User: The target is a DUF6329 domain-containing protein from Bacillota: MGSISLEDFAQAEITAVKFSSPYLDGLLPLDTITVEDANTLALCLQEMEQEDGELMKFCAVLEVEQPGAFTEAVSIAMDRDDYELVPEDMDEYGKQVLRRTGADDEVIDTIDGYMDFSRLGEDSMAEDGVRRTEFGLARRLSKPFPPAPEIGQAMM

The starting design is a 92-residue minibinder: MRRRRRVRFRFEEEEEDEELEEAIEAFVEAVERIDEEFGPYLFYEKAEPEKRFVYKGNVYEIKNARQEYDEDGDIEVYGEVERISSPPSLPQ

In silico complex, binder last:
């Protein structure tokens, strides 16, 4: 009579999650992983894979937030609509900033050439708390990220 | 409280035309609305002497655009506006 323990079942699920998302392996704090949290994250990842850019956004946010526990990473995944990837093209980011106020494409096209969208985009990065990551530029909507630590003071 | 420079437009029509006058008014209203919130990014010494805009499927051109300061220090943009021919159909 063979017996199958919940640990063996749980371990198999955890291993599958770790290998199915290789970009996340270095970003997730796996030492506190549980079966329940692993299953929840797997469902979130399945949803992210159905939408362009959602997985890259999650990776960028994990790089910024550096969650210390796996359950915190799951919370970030569940609250992923609180985050946004910022385009690298500052002219486009400036246009996005204007769109937030209700301007439609006709208005944006009409004033193109009279508005410095690139400067608006660049200035908005600081106000919006935009952080540069390996996976792109990311920002948090509810509360802007604090500025990245500067490396101008070598090594402290 | 803090007074930012306002931008106003004083465009002349090359032809008397109700559609042209409507297009000018719509453009001016859009820019003045944006100027209230984003004024530092408008006309900050980069005003172009010629510019085209689109309104209700027609293309209009502002010619000889220039800017001056009024008595209150606000910016006035002058120019002559005309409707140019409907643009040719282009591949998307």
């Amino acid at each position: 009579m063979g017996s199958i323990s919940l640990e063996d079942f749980a371990q198999a699920e955890i291993t599958a999650v770790k290998f199915s998302s290789p970009y996340l392996d270095g970003l997730l704090p796996l030492d506190t992983i549980t079966v329940e949290d692993a299953n929840t994250l797997a469902l979130c990842l399945q949803e992210m894979e159905q939408e362009d850019g959602e997985l890259m956004k999650f990776c960028a946010v994990l790089e910024v937030e550096q969650p210390g526990a796996f359950t915190e990473a799951v919370s970030i995944a569940m609250d992923r609509d609180d985050y946004e990837l910022v385009p690298e093209d500052m002219d486009e980011y400036g246009k996005q900033v204007l769109r937030r106020t209700g301007a439609d494409d006709e208005v944006i096209d009409t004033i193109d050439g009279y508005m410095d969208f690139s400067r608006l985009g660049e200035d908005s990065m600081a106000e919006d708390g935009v952080r540069r990551t390996e996976f792109g530029l990311a920002r948090r909507l509810s509360k802007p990220f604090p500025p990245a630590p500067e490396i101008g003071q070598a090594m402290m | 409280m803090r007074r930012r420079r306002r931008v106003r437009f004083r465009f002349e029509e090359e032809e008397e035309d109700e559609e042209l006058e409507e297009a000018i008014e719509a453009f001016v209203e859009a820019v003045e609305r944006i100027d209230e919130e984003f004024g530092p990014y408008l006309f900050y010494e980069k005003a172009e002497p010629e510019k085209r805009f689109v309104y209700k499927g027609n293309v209009y051109e502002i010619k000889n655009a220039r800017q001056e300061y009024d008595e209150d220090g606000d910016i006035e943009v002058y120019g002559e506006v005309e409707r140019i021919s409907s643009p040719p159909s282009l591949p998307q």

Where do they meet?

Model: The site spans target residues Val97 to Asp123, across helices and loops. The binder's first helix brings Phe27, Ile34 and Phe38 to a largely hydrophobic surface, while the following loop runs along target Tyr114, Met115 and Asp116. All structures and binding changes here are computed by a prediction model, not measured.

User: With this design as the baseline, what do F38N and I62Y do?

Model: They are expected to hurt. In the baseline, binder Phe38 sits among target Val97, Leu98, Thr101, Met115 and Leu120, and Ile62 meets target Tyr114. The variant cannot be placed reliably. Small, polar asparagine seems ill suited to that greasy patch, though the bulkier Tyr62 could also be responsible.

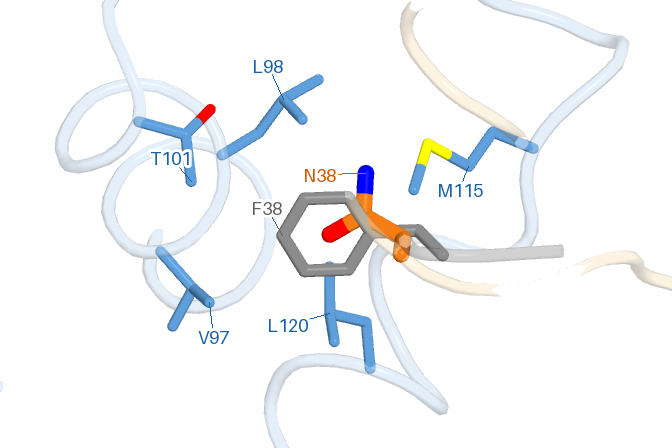
F38N laid onto the earlier pose near target Val97, Leu98, Thr101, Met115 and Leu120, with the old side chain gray, the new one orange and target residues blue. Here and below, any dashes link polar atoms that lie close in one sampled model; the discussion ignores those that don't recur across predictions.

User: What about F27L with L42V?

Model: Computed binding goes down. Binder Phe27 rests against target Thr110 and Tyr114, and Leu42 against target Met115. Both replacements are smaller and may cover less surface, but the variant's placement is too uncertain to tell.

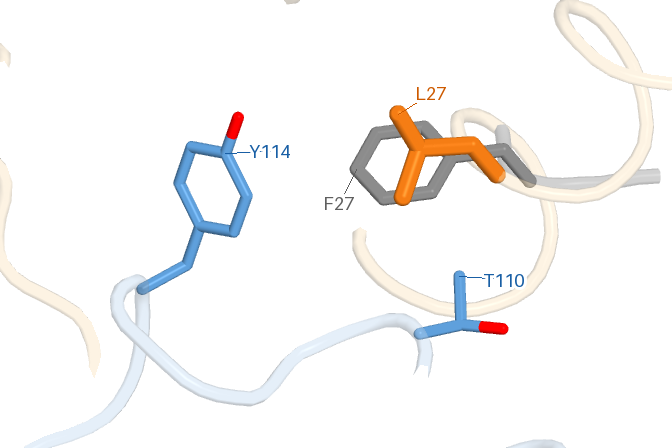
F27L beside target Thr110 and Tyr114.

User: And E37W with E48D?

Model: This ranks worse. Binder Glu37 in the helix only grazes target Thr101, and Glu48 in the loop only grazes target Gly113. The variant has no dependable pose, and such faint contacts do not explain why.

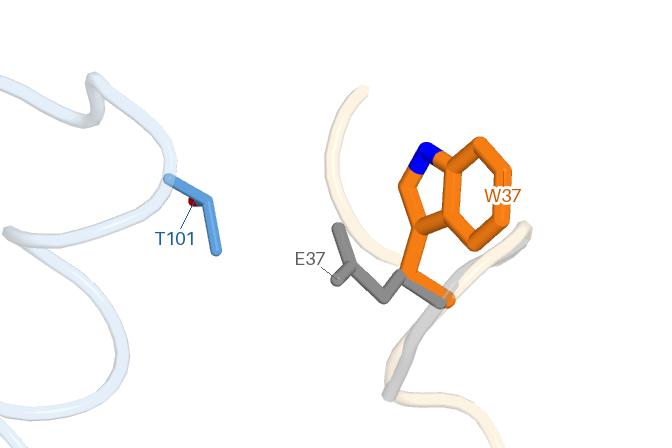
E37W beside target Thr101.

User: How do L42F and F43Y fare?

Model: Computed binding stays about level. Binder residue 42 moves from target Met115 to Ile111 and Tyr114. Tyr43 keeps the backbone hydrogen bond and packing that Phe43 has with target Tyr114, adding contact with Met115 and a hydrogen bond to Asp116. Binder Tyr44 loses Asp116, so gains and losses may cancel. The baseline stays.

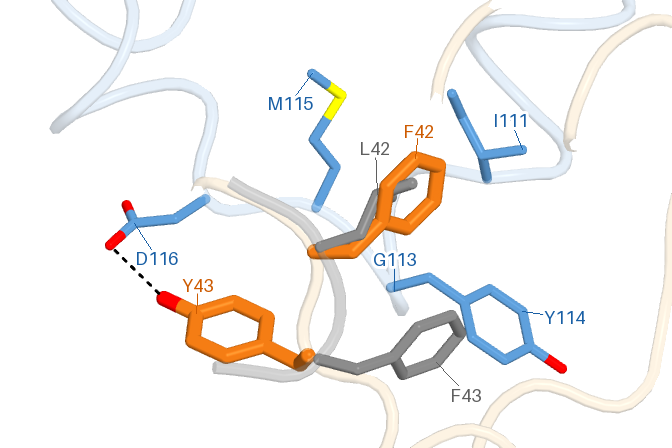
L42F and F43Y with target Ile111, Gly113, Tyr114, Met115 and Asp116.

User: What happens with F27Y and K51S?

Model: The variant is expected to be a weaker binder. It adds a hydroxyl to the binder ring facing target Thr110 and Tyr114, and shortens loop residue Lys51, which lies along target Gly113 and Tyr114. No trustworthy pose emerges, and either substitution could be the cause.

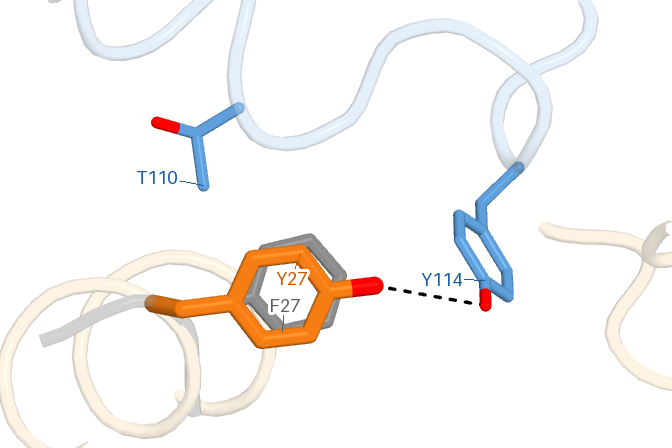
F27Y beside target Thr110 and Tyr114.

User: What about L42Y with I62V?

Model: This ranks far better and becomes the baseline. Where binder Leu42 meets just Met115, Tyr42 lies against target Met115, Arg119, Leu120 and Asp123. It hydrogen-bonds to Asp123 and pairs its backbone with that of Asp116. Those contacts belong to binder Tyr41 in the starting design, so the loop appears to slip by one residue. Tyrosine suits the spot, offering a ring for the hydrophobic side chains and a hydroxyl for the carboxylate.

Binder Phe27 and Phe43 also gain target Ile111, while Val62 only brushes target Tyr114. The rearranged loop is a plausible cause, but the two substitutions are not separated.

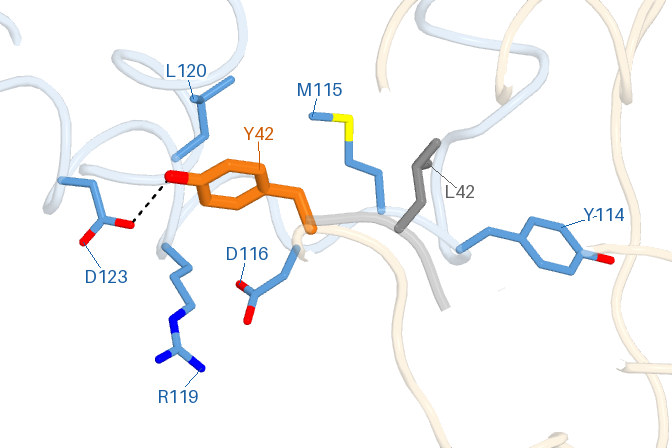
L42Y with target Tyr114, Met115, Asp116, Arg119, Leu120 and Asp123.

User: From there, what do R4T and Y42M do?

Model: They are expected to hurt. Binder Met42 keeps the backbone bond and most of the packing, but loses target Asp123. Binder Arg4, in a loop, has a salt bridge to that same aspartate, despite lying near the like charge of target Arg119. Thr4 drops the bridge and scarcely reaches Arg119. Removing both partners of Asp123 may explain the decline.

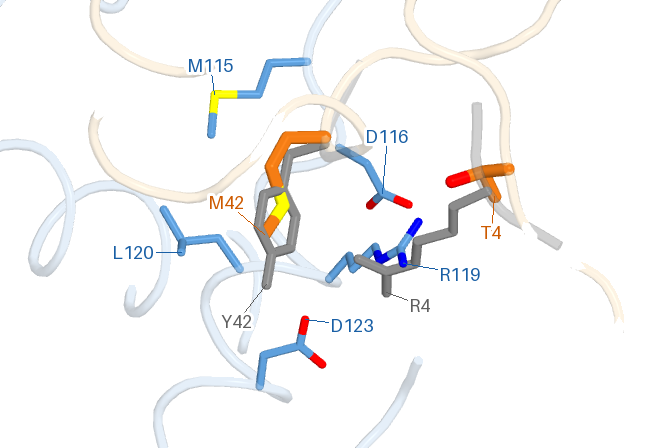
R4T and Y42M with target Met115, Asp116, Arg119, Leu120 and Asp123.

User: And Y42W with V54E?

Model: Computed binding falls sharply. The binder no longer settles into a credible pose. Tryptophan is larger than Tyr42 and lacks its hydroxyl, so it may fit poorly beside target Asp123. Glu54 also adds a charge where the binder's second strand makes a backbone hydrogen bond to target Thr110.

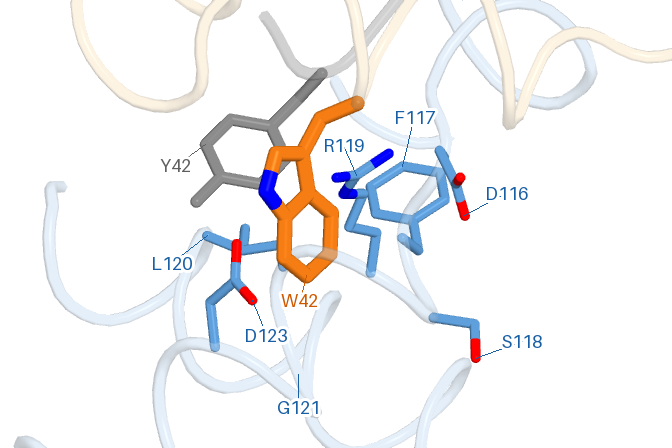
Y42W laid onto the earlier pose near target Asp116, Phe117, Ser118, Arg119, Leu120, Gly121 and Asp123.

User: How do I34V and P49M fare?

Model: They are expected to help, and both join the baseline. Binder Val34 keeps target Leu98 and Met115 but gives up Ile111. Pro49 has no lasting target contact, whereas Met49 lies against target Tyr114. Binder Glu50 gains contacts with target Gly113 and Tyr114 as Lys51 loses its own. Replacing rigid proline may let the loop settle around the tyrosine, though Val34 could contribute too.

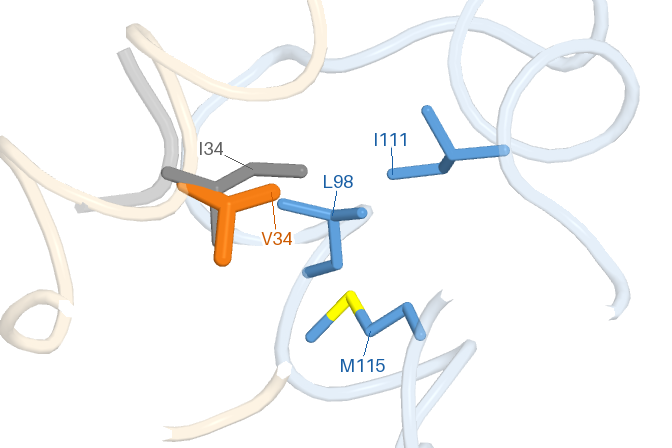
I34V with target Leu98, Ile111 and Met115.

User: What about E50S with E82R?

Model: This ranks far worse. Binder Glu50 lies against target Gly113 and Tyr114 and makes backbone hydrogen bonds there. The variant docks differently, with Ser50 at target Thr15 and Ala16. Serine could make the same backbone bonds, so the longer side chain may matter. Binder residue 82, on a strand, has no consistent target contact in either form, but its charge reversal could act indirectly.

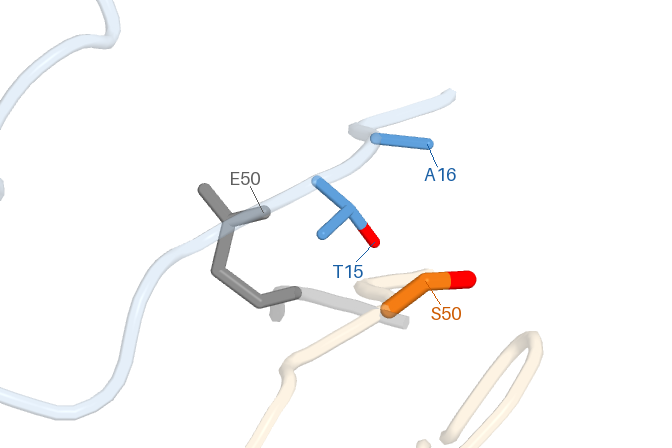
E50S near target Thr15 and Ala16, with the old binder laid onto the new pose.

User: What do F27L and Y41Q do?

Model: The variant is expected to be a much weaker binder. Yet binder Leu27 meets target Thr110, Ile111 and Tyr114 just as Phe27 does, and Gln41 gains packing and a backbone hydrogen bond with target Arg119, which Tyr41 only skims. Binder Phe43 loses target Met115 and Arg4 leaves target Arg119, but the contacts offer no clear explanation for so large a drop.

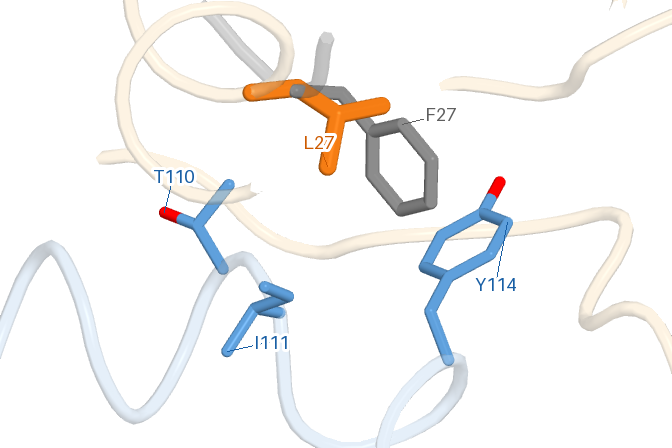
F27L with target Thr110, Ile111 and Tyr114.

User: And R33E with P91N?

Model: Computed binding goes down steeply. Binder Arg33 reaches from the helix to hydrogen-bond with the backbone of target Thr101 and Gly102, and rests on Ala103. Glutamate cannot donate those bonds. Glu33 makes only glancing contact with target Ala103 and Val107, and the pose shifts. Binder residue 91, in the tail, has no regular contact before or after, making R33E the likelier cause.

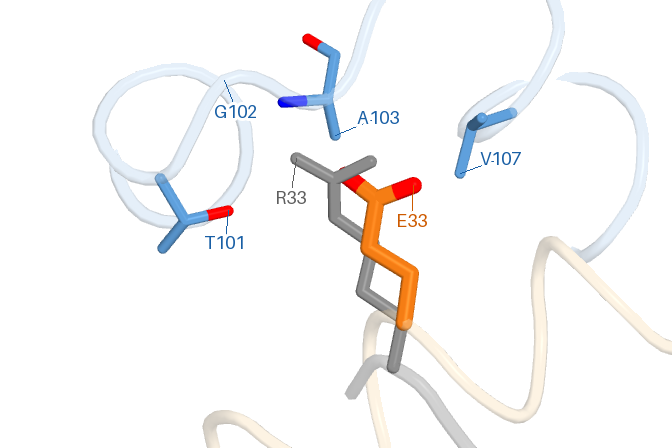
R33E with target Thr101, Gly102, Ala103 and Val107.

User: What happens when Y41Q and E50S are combined?

Model: They are expected to hurt a great deal. Binder Ser50 again leaves target Gly113 and Tyr114 for Thr15 and Ala16, and Gln41 ends up faintly touching target Val35 and Asn39 instead of Arg119. The same relocation with a different partner substitution suggests that Glu50 helps hold the pose.

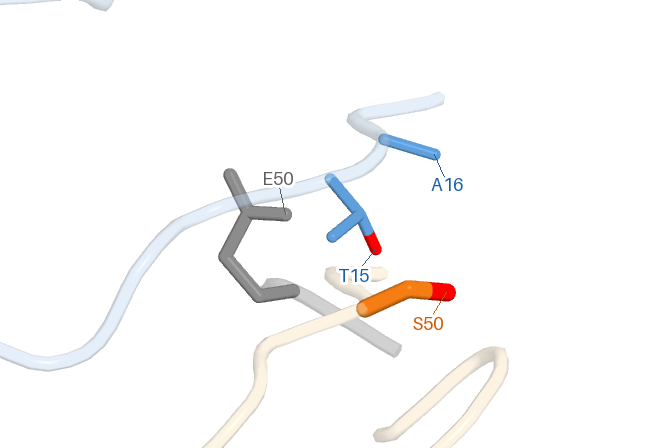
E50S near target Thr15 and Ala16, with the old binder laid onto the new pose.

User: How about F27L with R33E?

Model: This ranks far worse. It removes the binder's ring against target Thr110, Ile111 and Tyr114, along with its hydrogen bond donor to Thr101 and Gly102. The prediction finds no reliable placement, perhaps because the helix loosens at two points.

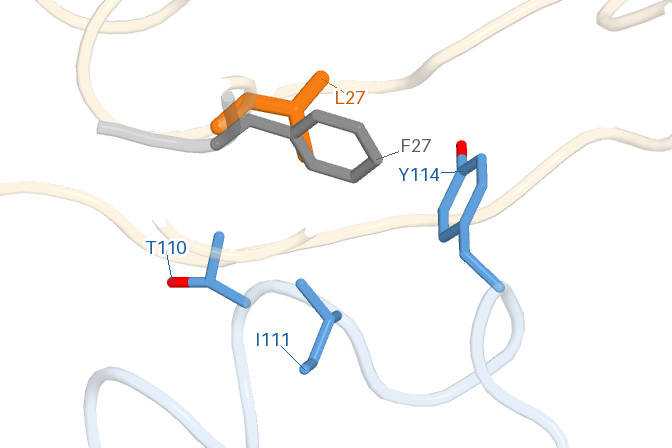
F27L laid onto the earlier pose near target Thr110, Ile111 and Tyr114.

User: And F27W with R33K?

Model: Computed binding drops heavily, and the pose is uncertain. Binder Trp27 stays aromatic but may be too bulky against target Thr110, Ile111 and Tyr114. Lys33 stays positive but lacks the branched group with which arginine can bridge neighbouring backbone oxygens. Their separate effects are unknown.

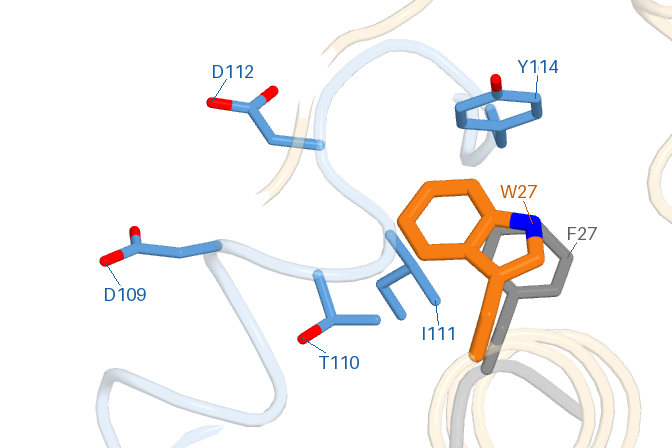
F27W laid onto the earlier pose near target Asp109, Thr110, Ile111, Asp112 and Tyr114.

User: Which design comes out best overall?

Model: The one carrying I34V, L42Y, P49M and I62V. It ranks far better than the start, with a confidently predicted interface: MRRRRRVRFRFEEEEEDEELEEAIEAFVEAVERVDEEFGPYYFYEKAEMEKRFVYKGNVYEVKNARQEYDEDGDIEVYGEVERISSPPSLPQ

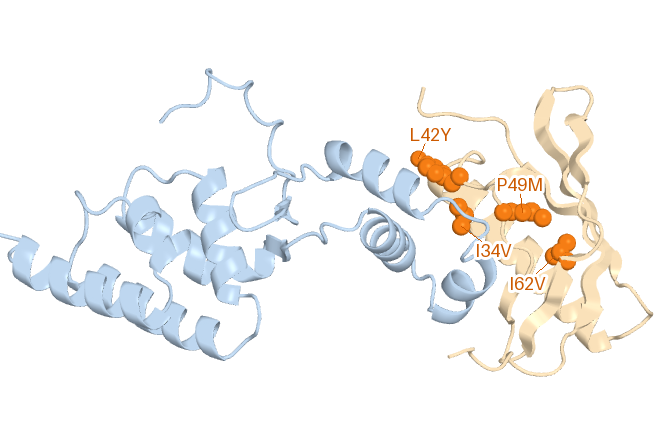
The final complex, with the target pale blue, the binder pale orange and side chains that differ from the start as orange spheres.

User: What does this target want from a binder?

Model: The predictions favor hydrophobic cover with well-placed hydrogen bonds. On the binder's helix, that means Phe27 against target Thr110, Ile111 and Tyr114, a compact aliphatic residue at 34, and Phe38 at target Val97, Leu98 and Leu120. Arg33 supplies donors to the target backbone at Thr101 and Gly102.

In the binder's loop, they favor Tyr42, whose ring meets target Met115 and Leu120 and which hydrogen-bonds to Asp123. Binder Phe43, Tyr44, Met49, Glu50 and Phe53 surround target Tyr114, reinforced by backbone hydrogen bonds.

Substitutions always come in pairs here, so individual preferences are inferences. With that caveat, the predictions argue against leucine, tyrosine or tryptophan at binder position 27, glutamate or lysine at 33, asparagine at 38, glutamine at 41, valine, methionine or tryptophan at 42, and serine at 50.